Side-chain choices in a minibinder for Tctex-1

An exposed strand edge offers backbone hydrogen bonds that almost any sequence could make. The chemical problem is to pair with it while fitting side chains against the mixed polar and oily surface nearby. On Tctex-1 from Kickxellaceae, a 93-residue minibinder faces this problem where two of its strands meet target strands beside a helix. All structures and binding effects here, however plausible, are computed rather than measured.

Target sequence: MSAATKGSSTEKVYKHLKAAVDLAIGNGEYHHGLLPELHTNIVSYAMKKLAAMRASATKAIVTCTIVQNTGAGFHIGNATRWDESADSMVTYKFTNAALTIIVTAYLVSC

Starting binder: MEVKTFARKDGKEYDIGKIVSVKKENGELTIEVELDKEKIKELGLEDDEPLIIMVDIIFKNGLEILTDIAINPEDVPNSIEWLLELPEELLNQ

Structure prediction before any mutation:
């Protein structure tokens, strides 16, 4: 059944999210004027990879949140919700000295 | 705090909806954006070009959180809700 492939599919999605961030991030510095471009690069790459792997009638939705690390030492949780049932939700979080990036993919049955 | 929303395409920002709700409760920030599908069609997105909608949140202490959602144009809903869990001290600014 499809349940046996769910874990493998989730791991592939995770790797795509990680690759999206790794490819976009260069040295990881947060520059206010570059943040929208960084977002665009991450989500565009992720959407392209997920579209290539999706099963028939599955839509892919990607969210990305970027926060500059100010040294203030706070934690941020990013919970994203859709009104409809999602088959899977996969999150990748990246942190370095300059910024934190949280990318989440939802695969939703149509 | 200040909250703005826009679509980004080809390095430019476009109005494509409006913020209709910003709620702060119990460590959560909830933001709802109502989308204008006519304005979205005017963007002229290609078939394989996702709509990228951004929400930019600027707090009084200067912290900025930029979050987005990428959706294929045929899947665009009437509204989108973001929920962020944040420290209470940040929400109380």
């Amino acid at each position: 059944m499809s349940a046996a492939t769910k874990g493998s599919s989730t791991e592939k999605v995770y790797k795509h999210l990680k690759a999206a961030v790794d490819l976009a991030i260069g040295n990881g510095e947060y520059h206010h004027g570059l943040l929208p471009e960084l977002h665009t690069n991450i989500v565009s790459y992720a959407m392209k990879k997920l579209a290539a792997m999706r099963a028939s009638a599955t839509k892919a939705i990607v969210t990305c949140t970027i926060v500059q690390n100010t040294g203030a030492g706070f934690h941020i949780g990013n919970a994203t919700r859709w009104d409809e049932s999602a088959d899977s939700m996969v999150t990748y979080k990246f942190t370095n000295a300059a910024l934190t990036i949280i990318v989440t993919a939802y695969l939703v049955s149509c | 705090m200040e909250v703005k929303t826009f679509a980004r395409k080809d390095g430019k920002e476009y109005d494509i909806g409006k913020i209709v709700s910003v709620k702060k409760e119990n460590g959560e920030l909830t933001i709802e954006v109502e989308l204008d599908k006519e304005k979205i069609k005017e963007l002229g997105l290609e078939d394989d070009e996702p709509l990228i909608i951004m929400v930019d949140i600027i707090f009084k202490n200067g912290l900025e959180i930029l979050t987005d959602i990428a959706i294929n144009p045929e899947d665009v809903p009437n509204s989108i809700e973001w929920l962020l869990e944040l420290p209470e001290e940040l929400l109380n600014q």

Each candidate is made from the template, the best design so far, and compared with it. Mutations always refer to the binder.

The first candidate carries D68W. Binder D68 hydrogen bonds to H39 on the target helix and pairs its backbone with target C64. Computed binding goes down sharply, and the template stays. The variant cannot be placed reliably on the target, perhaps because tryptophan is too large to fit between helix and strand.

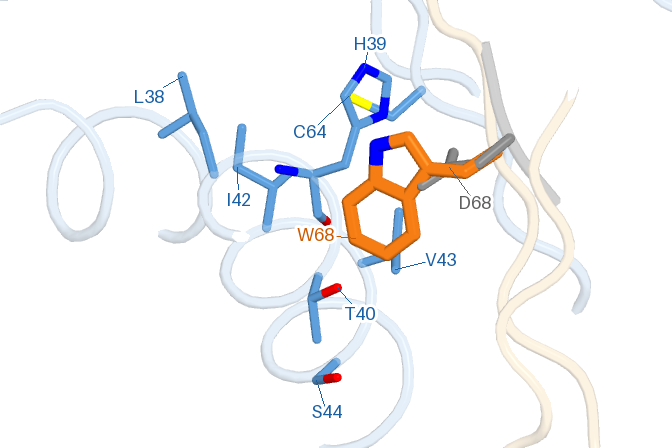
D68W laid onto the earlier design's pose, with the old side chain gray, the new one orange and target residues, including H39, V43 and C64, blue. In every panel, a dashed line is a polar contact in that particular model; the text goes by what most predictions agree on, which may be fewer bonds.

L63V shortens a leucine that rests against target F74. The candidate ranks better and becomes the template. V63 only grazes target T70, so contacts do not explain the gain, though valine's preference for strands may contribute.

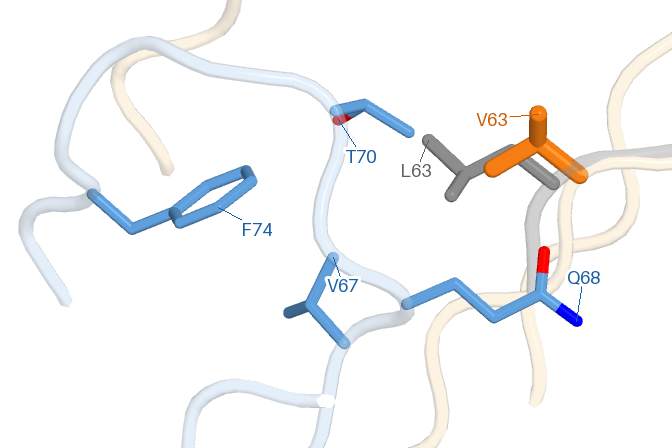
L63V beside target V67, Q68, T70 and F74.

Next door, E64R reverses the charge of a glutamate that brushes target I66 and Q68. The modelled interface improves, and R64 is carried forward. The arginine lies against target H32 and L35 and hydrogen bonds to both the side chain and backbone of H32. Its length probably helps by giving this strand another hold on the helical region.

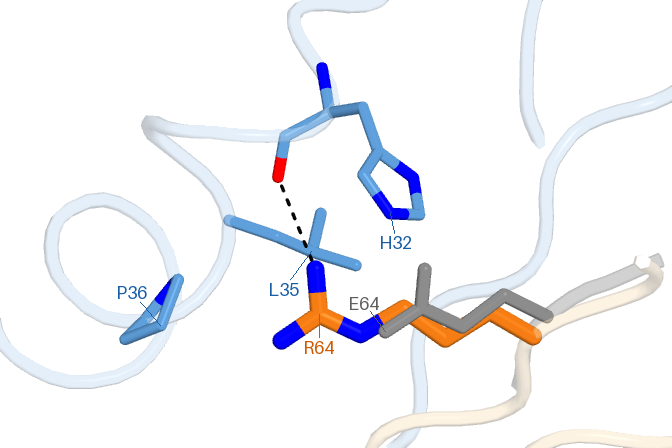
E64R with target H32, L35 and P36.

E85N and P87Y arrive together. Binder E85 pairs its backbone with target G77, while P87, in the following loop, touches target F74. This candidate scores far below the template and is dropped. N85 keeps the backbone bond but loses its packing, and Y87 touches target F74 and H75. Either the lost packing or the loss of proline's rigidity could be responsible.

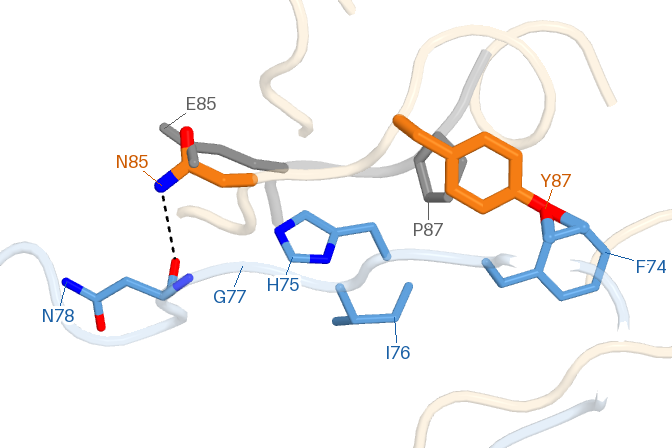
E85N and P87Y along target F74 through N78.

V63L restores leucine where valine now has no stable contact with the target. Computed binding hardly moves, so V63 stays. The leucine only skims target V67, Q68 and F74. Valine's earlier advantage does not show with R64 present, suggesting that it depends on context.

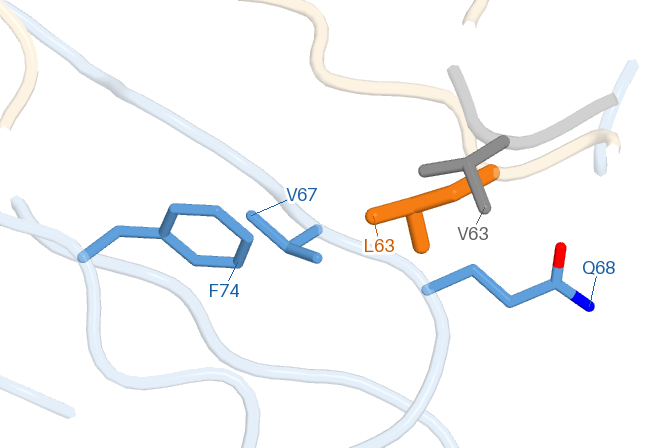
V63L near target V67, Q68 and F74.

In the binder's first strand, R8M replaces an arginine that leans on target P36 and hydrogen bonds to T40. The candidate ranks about level and is not kept. Methionine holds the P36 contact without the hydrogen bond, while binder M54 gains contact with target H39. The bond to T40 seems dispensable, or its loss is offset.

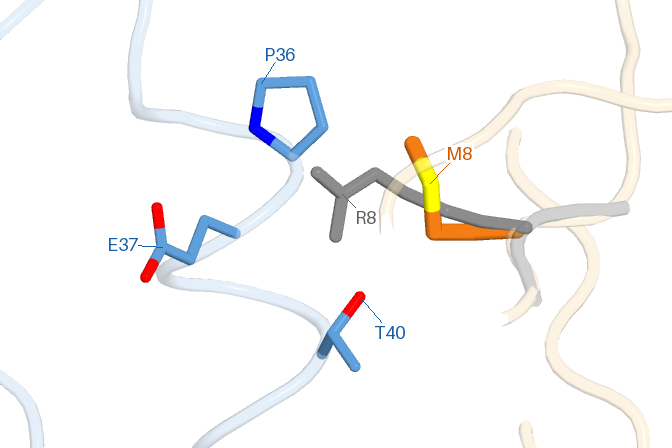
R8M with target P36, E37 and T40.

T67L is combined with E85H. Binder T67 hydrogen bonds to target T65 and the backbone of C64, and E85 lies against target G77. The modelled interface deteriorates badly, leaving the template unchanged. H85 preserves the G77 contacts, whereas L67 touches T65 but makes neither hydrogen bond. Losing threonine's hydroxyl is a likely cause, although the histidine cannot be excluded.

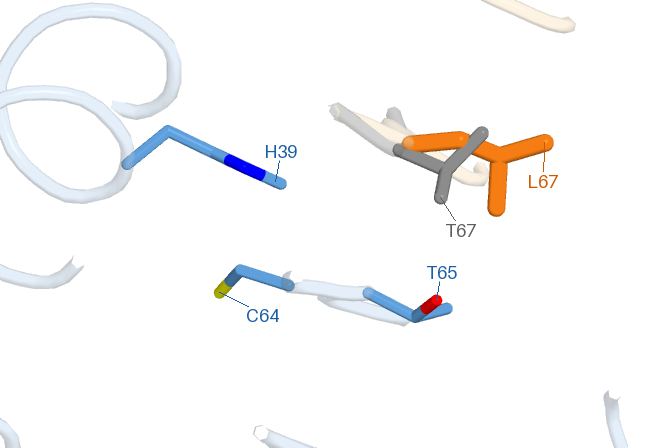
T67L with target H39, C64 and T65.

S79Y puts a large ring in place of a strand serine that just reaches target W82. Predicted binding is essentially unchanged, and serine stays. Tyrosine makes only glancing contact with target R81, W82 and D83, probably burying too little surface to matter.

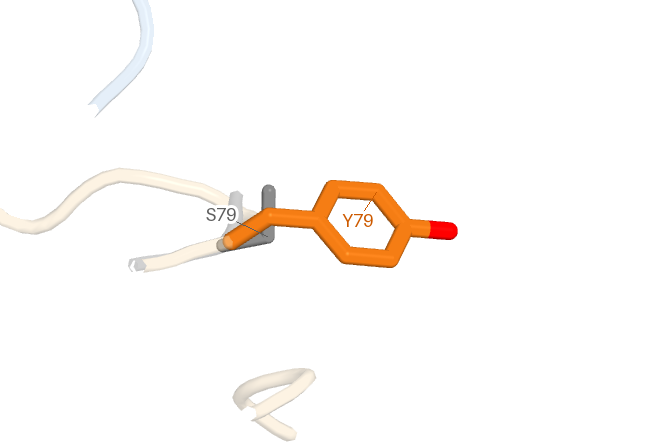
S79Y, with no target residue close enough to be drawn.

The next candidate pairs I52W with T67S. Binder I52 sits against T40 and V43 of the target helix, and T67 bonds to target C64 and T65. It ranks far worse and is discarded. No dependable model of the complex emerges. Since serine retains a hydroxyl, crowding by tryptophan is a reasonable suspicion, but the two effects are not separated.

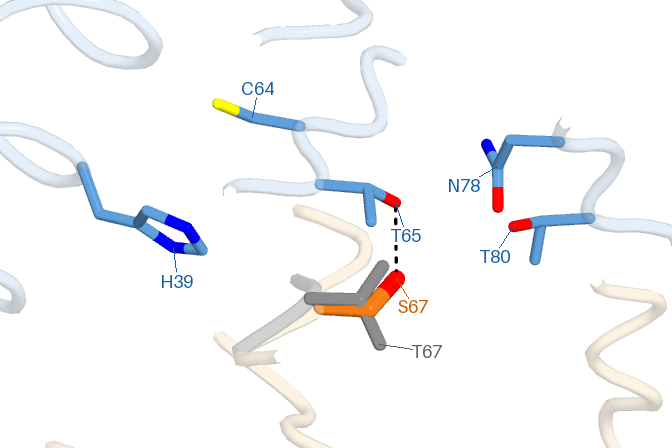
T67S with target H39, C64, T65, N78 and T80.

R8Y and D68S change two residues facing the target helix, where R8 meets P36 and T40 and D68 meets H39. Together they are predicted to boost binding, and both enter the template. Y8 lies against target P36 and E37 and hydrogen bonds to E37. S68 keeps the H39 hydrogen bond and the backbone pairing with target C64, and binder M54 gains contact with H39. The new ring contacts, a smaller uncharged partner for H39, or both could account for the gain.

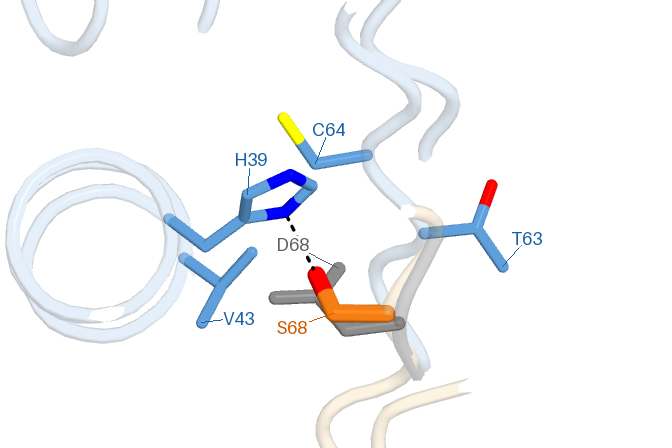
D68S among target H39, V43, T63 and C64.

L83I moves the branch point of a leucine that touches target A79 and pairs with its backbone. The candidate scores alongside the template and is set aside. Isoleucine still touches A79, but the backbone bond disappears, as does a salt bridge from binder E81 to target R81. This stretch appears to tolerate some loosening.

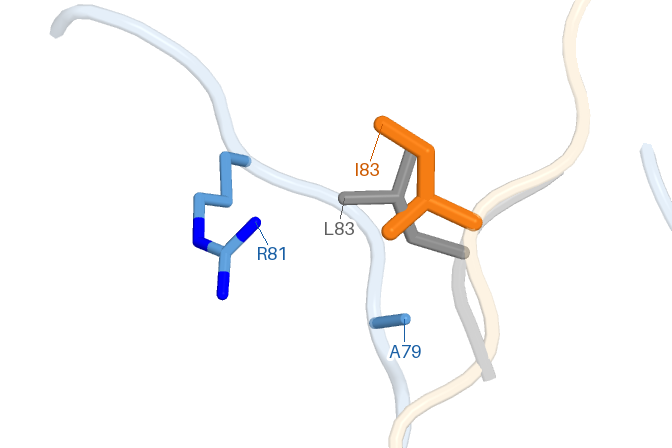
L83I beside target A79 and R81.

I65V and E85N shorten residues that contact target V67 and G77, respectively. Computed binding holds steady, and neither is adopted. V65 still reaches V67, while N85 loses the backbone bond to G77. Binder Y8 and I71 also stop packing against target E37 and I61, respectively. Tolerance of N85 here casts suspicion on P87Y in the earlier pair, though the template has since changed.

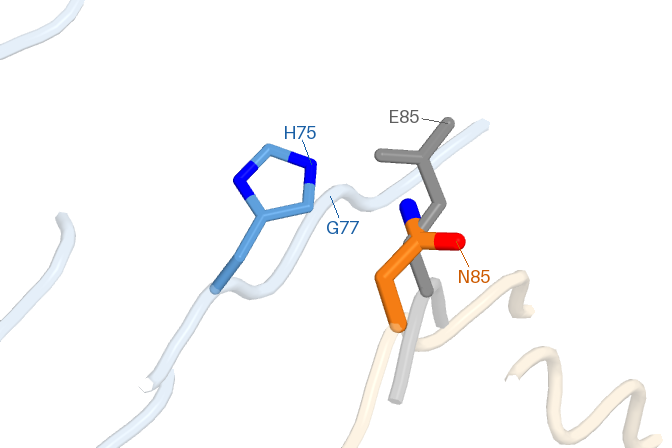
E85N near target H75 and G77.

Y8F removes the hydroxyl from the tyrosine bonded to target E37, and L83I again alters the residue opposite target A79. The ranking barely shifts, so the template stands. F8 covers target P36 and E37 without the hydrogen bond, which suggests that bond adds little. I83 this time keeps the backbone pairing and touches target A79 and R81.

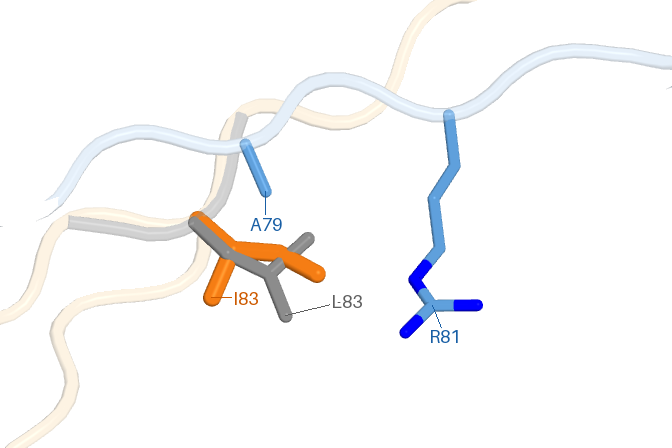
L83I, made alongside Y8F, with target A79 and R81.

A70Y enlarges an alanine that nestles against target V43 and M47 and pairs with the backbone of V62. The mutation is predicted to diminish binding, and alanine remains. Tyrosine adds contacts with target S44 and V62, and binder D75 gains a salt bridge to target K59, but binder P50 loses its hold on M47. The ring probably disturbs the existing fit more than its extra contacts repay.

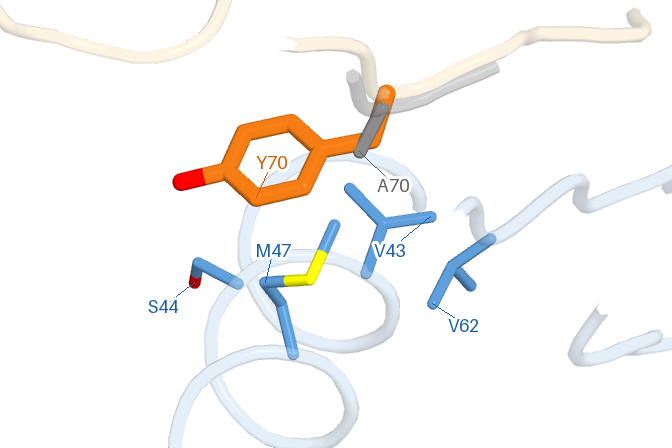
A70Y against target V43, S44, M47 and V62.

N72D adds a negative charge at a loop position lightly touching target M47 and A60. The modelled interface is no better or worse, and N72 stays. Aspartate forms a salt bridge with target R54, while binder I71 loses contact with target I61. These may cancel, or competition from water may leave the bridge worth little.

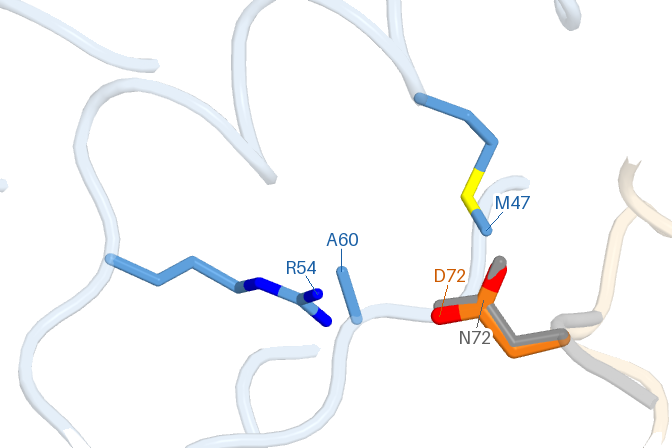
N72D with target M47, R54 and A60.

Y8R returns arginine in place of the tyrosine on target P36 and E37. Computed binding stays about the same, and Y8 is retained. Arginine again touches P36 and hydrogen bonds to target T40. Because this candidate keeps S68 without Y8, it points to D68S as the main source of that pair's gain.

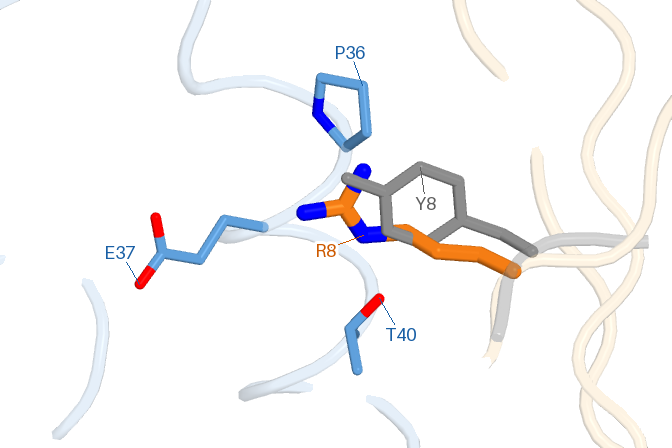
Y8R beside target P36, E37 and T40.

R64E comes with I69Q. Binder R64 holds target H32 and L35, and I69 rests on target I61 and T63. The pair ranks level with the template and is not taken up. E64 loses the helix contacts. Q69 gives up I61 but keeps T63 and hydrogen bonds to target T80. Elsewhere, binder S68 gains a bond to target C64 and binder I71 meets target W82, while binder E81 loses its backbone pairing. Since R64 helped earlier, the gains may be compensating for its removal.

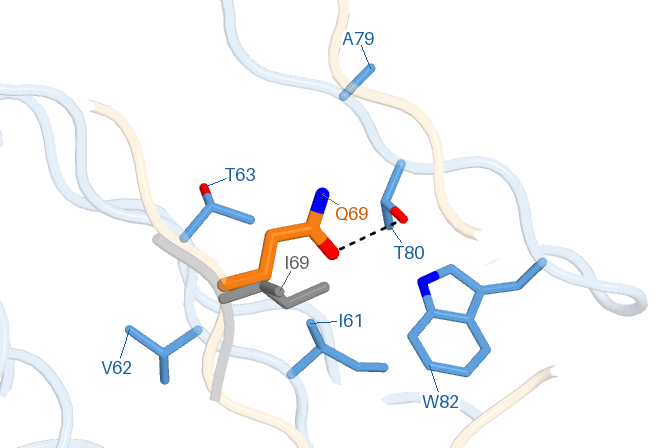
I69Q among target residues including I61, T63, T80 and W82.

W82F shrinks the binder's own W82, which only skirts target A79 and T80. There is little change in predicted binding, and tryptophan stays. Phenylalanine grazes A79, and binder I71 trades target I61 for target W82. Neither ring at binder position 82 seems to support much of the interface.

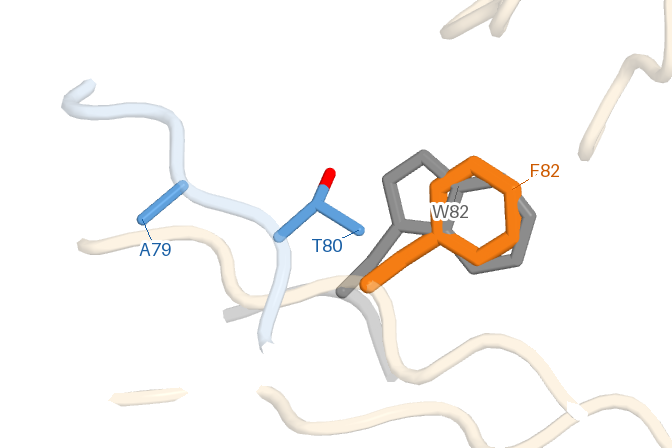
W82F near target A79 and T80.

S68L puts a hydrophobic side chain where serine hydrogen bonds to target H39. Computed binding goes down steeply, so serine is kept. Leucine touches target H39, V43 and C64 and preserves the backbone pairing, but its side chain cannot hydrogen bond. Binder Y8 also loses target E37, and binder M54 loses H39. Taken with the tryptophan result, this suggests a tight site suited to a small polar group.

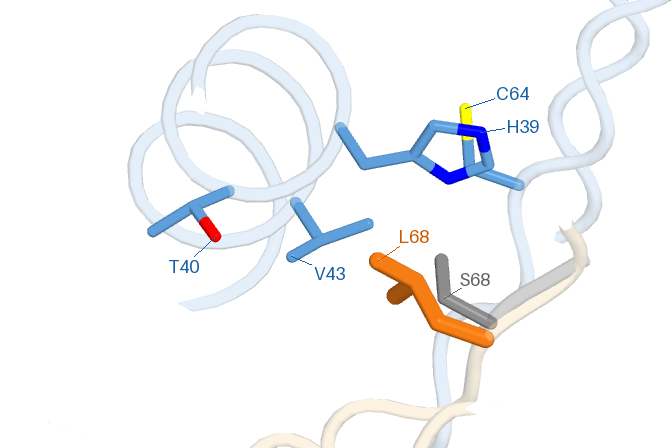
S68L with target H39, T40, V43 and C64.

The best design overall carries R8Y, L63V, E64R and D68S. It ranks far better than the start, and its interface is predicted with confidence.

Final binder: MEVKTFAYKDGKEYDIGKIVSVKKENGELTIEVELDKEKIKELGLEDDEPLIIMVDIIFKNGVRILTSIAINPEDVPNSIEWLLELPEELLNQ

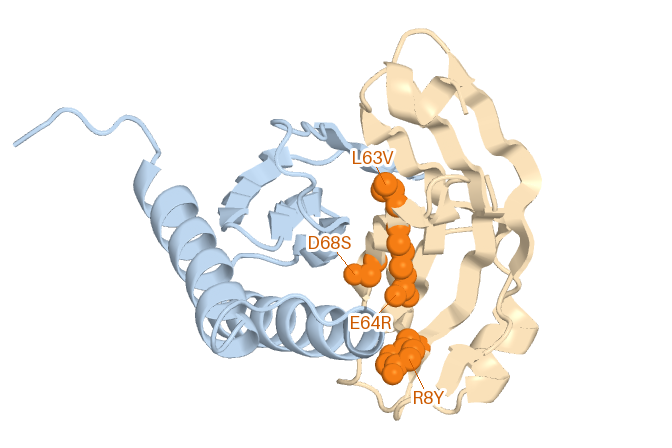
The whole final complex, with the target pale blue, the binder pale orange and side chains that differ from the start as orange spheres.

The predictions favor a binder built around strand pairing. Binder L66, S68 and A70 pair with target I66, C64 and V62, while binder E81, L83 and E85 form a seemingly more forgiving seam with target R81, A79 and G77. Position 68 does best with a small hydrogen-bonding partner for target H39, and position 70 prefers alanine to a large ring. Arginine at 64 is favored for its reach to target H32, though it may be replaceable. Threonine at 67, isoleucine at 52 and proline at 87 are worth preserving, with the caution that each was changed only alongside another mutation.

Binder positions 8, 72, 79, 82 and 83 accept the alternatives tried with little predicted effect, and valine at 63 has only an inconsistent edge over leucine. The main things to avoid are bulky side chains where the binder's central contact strand faces the target helix, and purely hydrophobic replacements for the hydrogen-bonding residues at 67 and 68.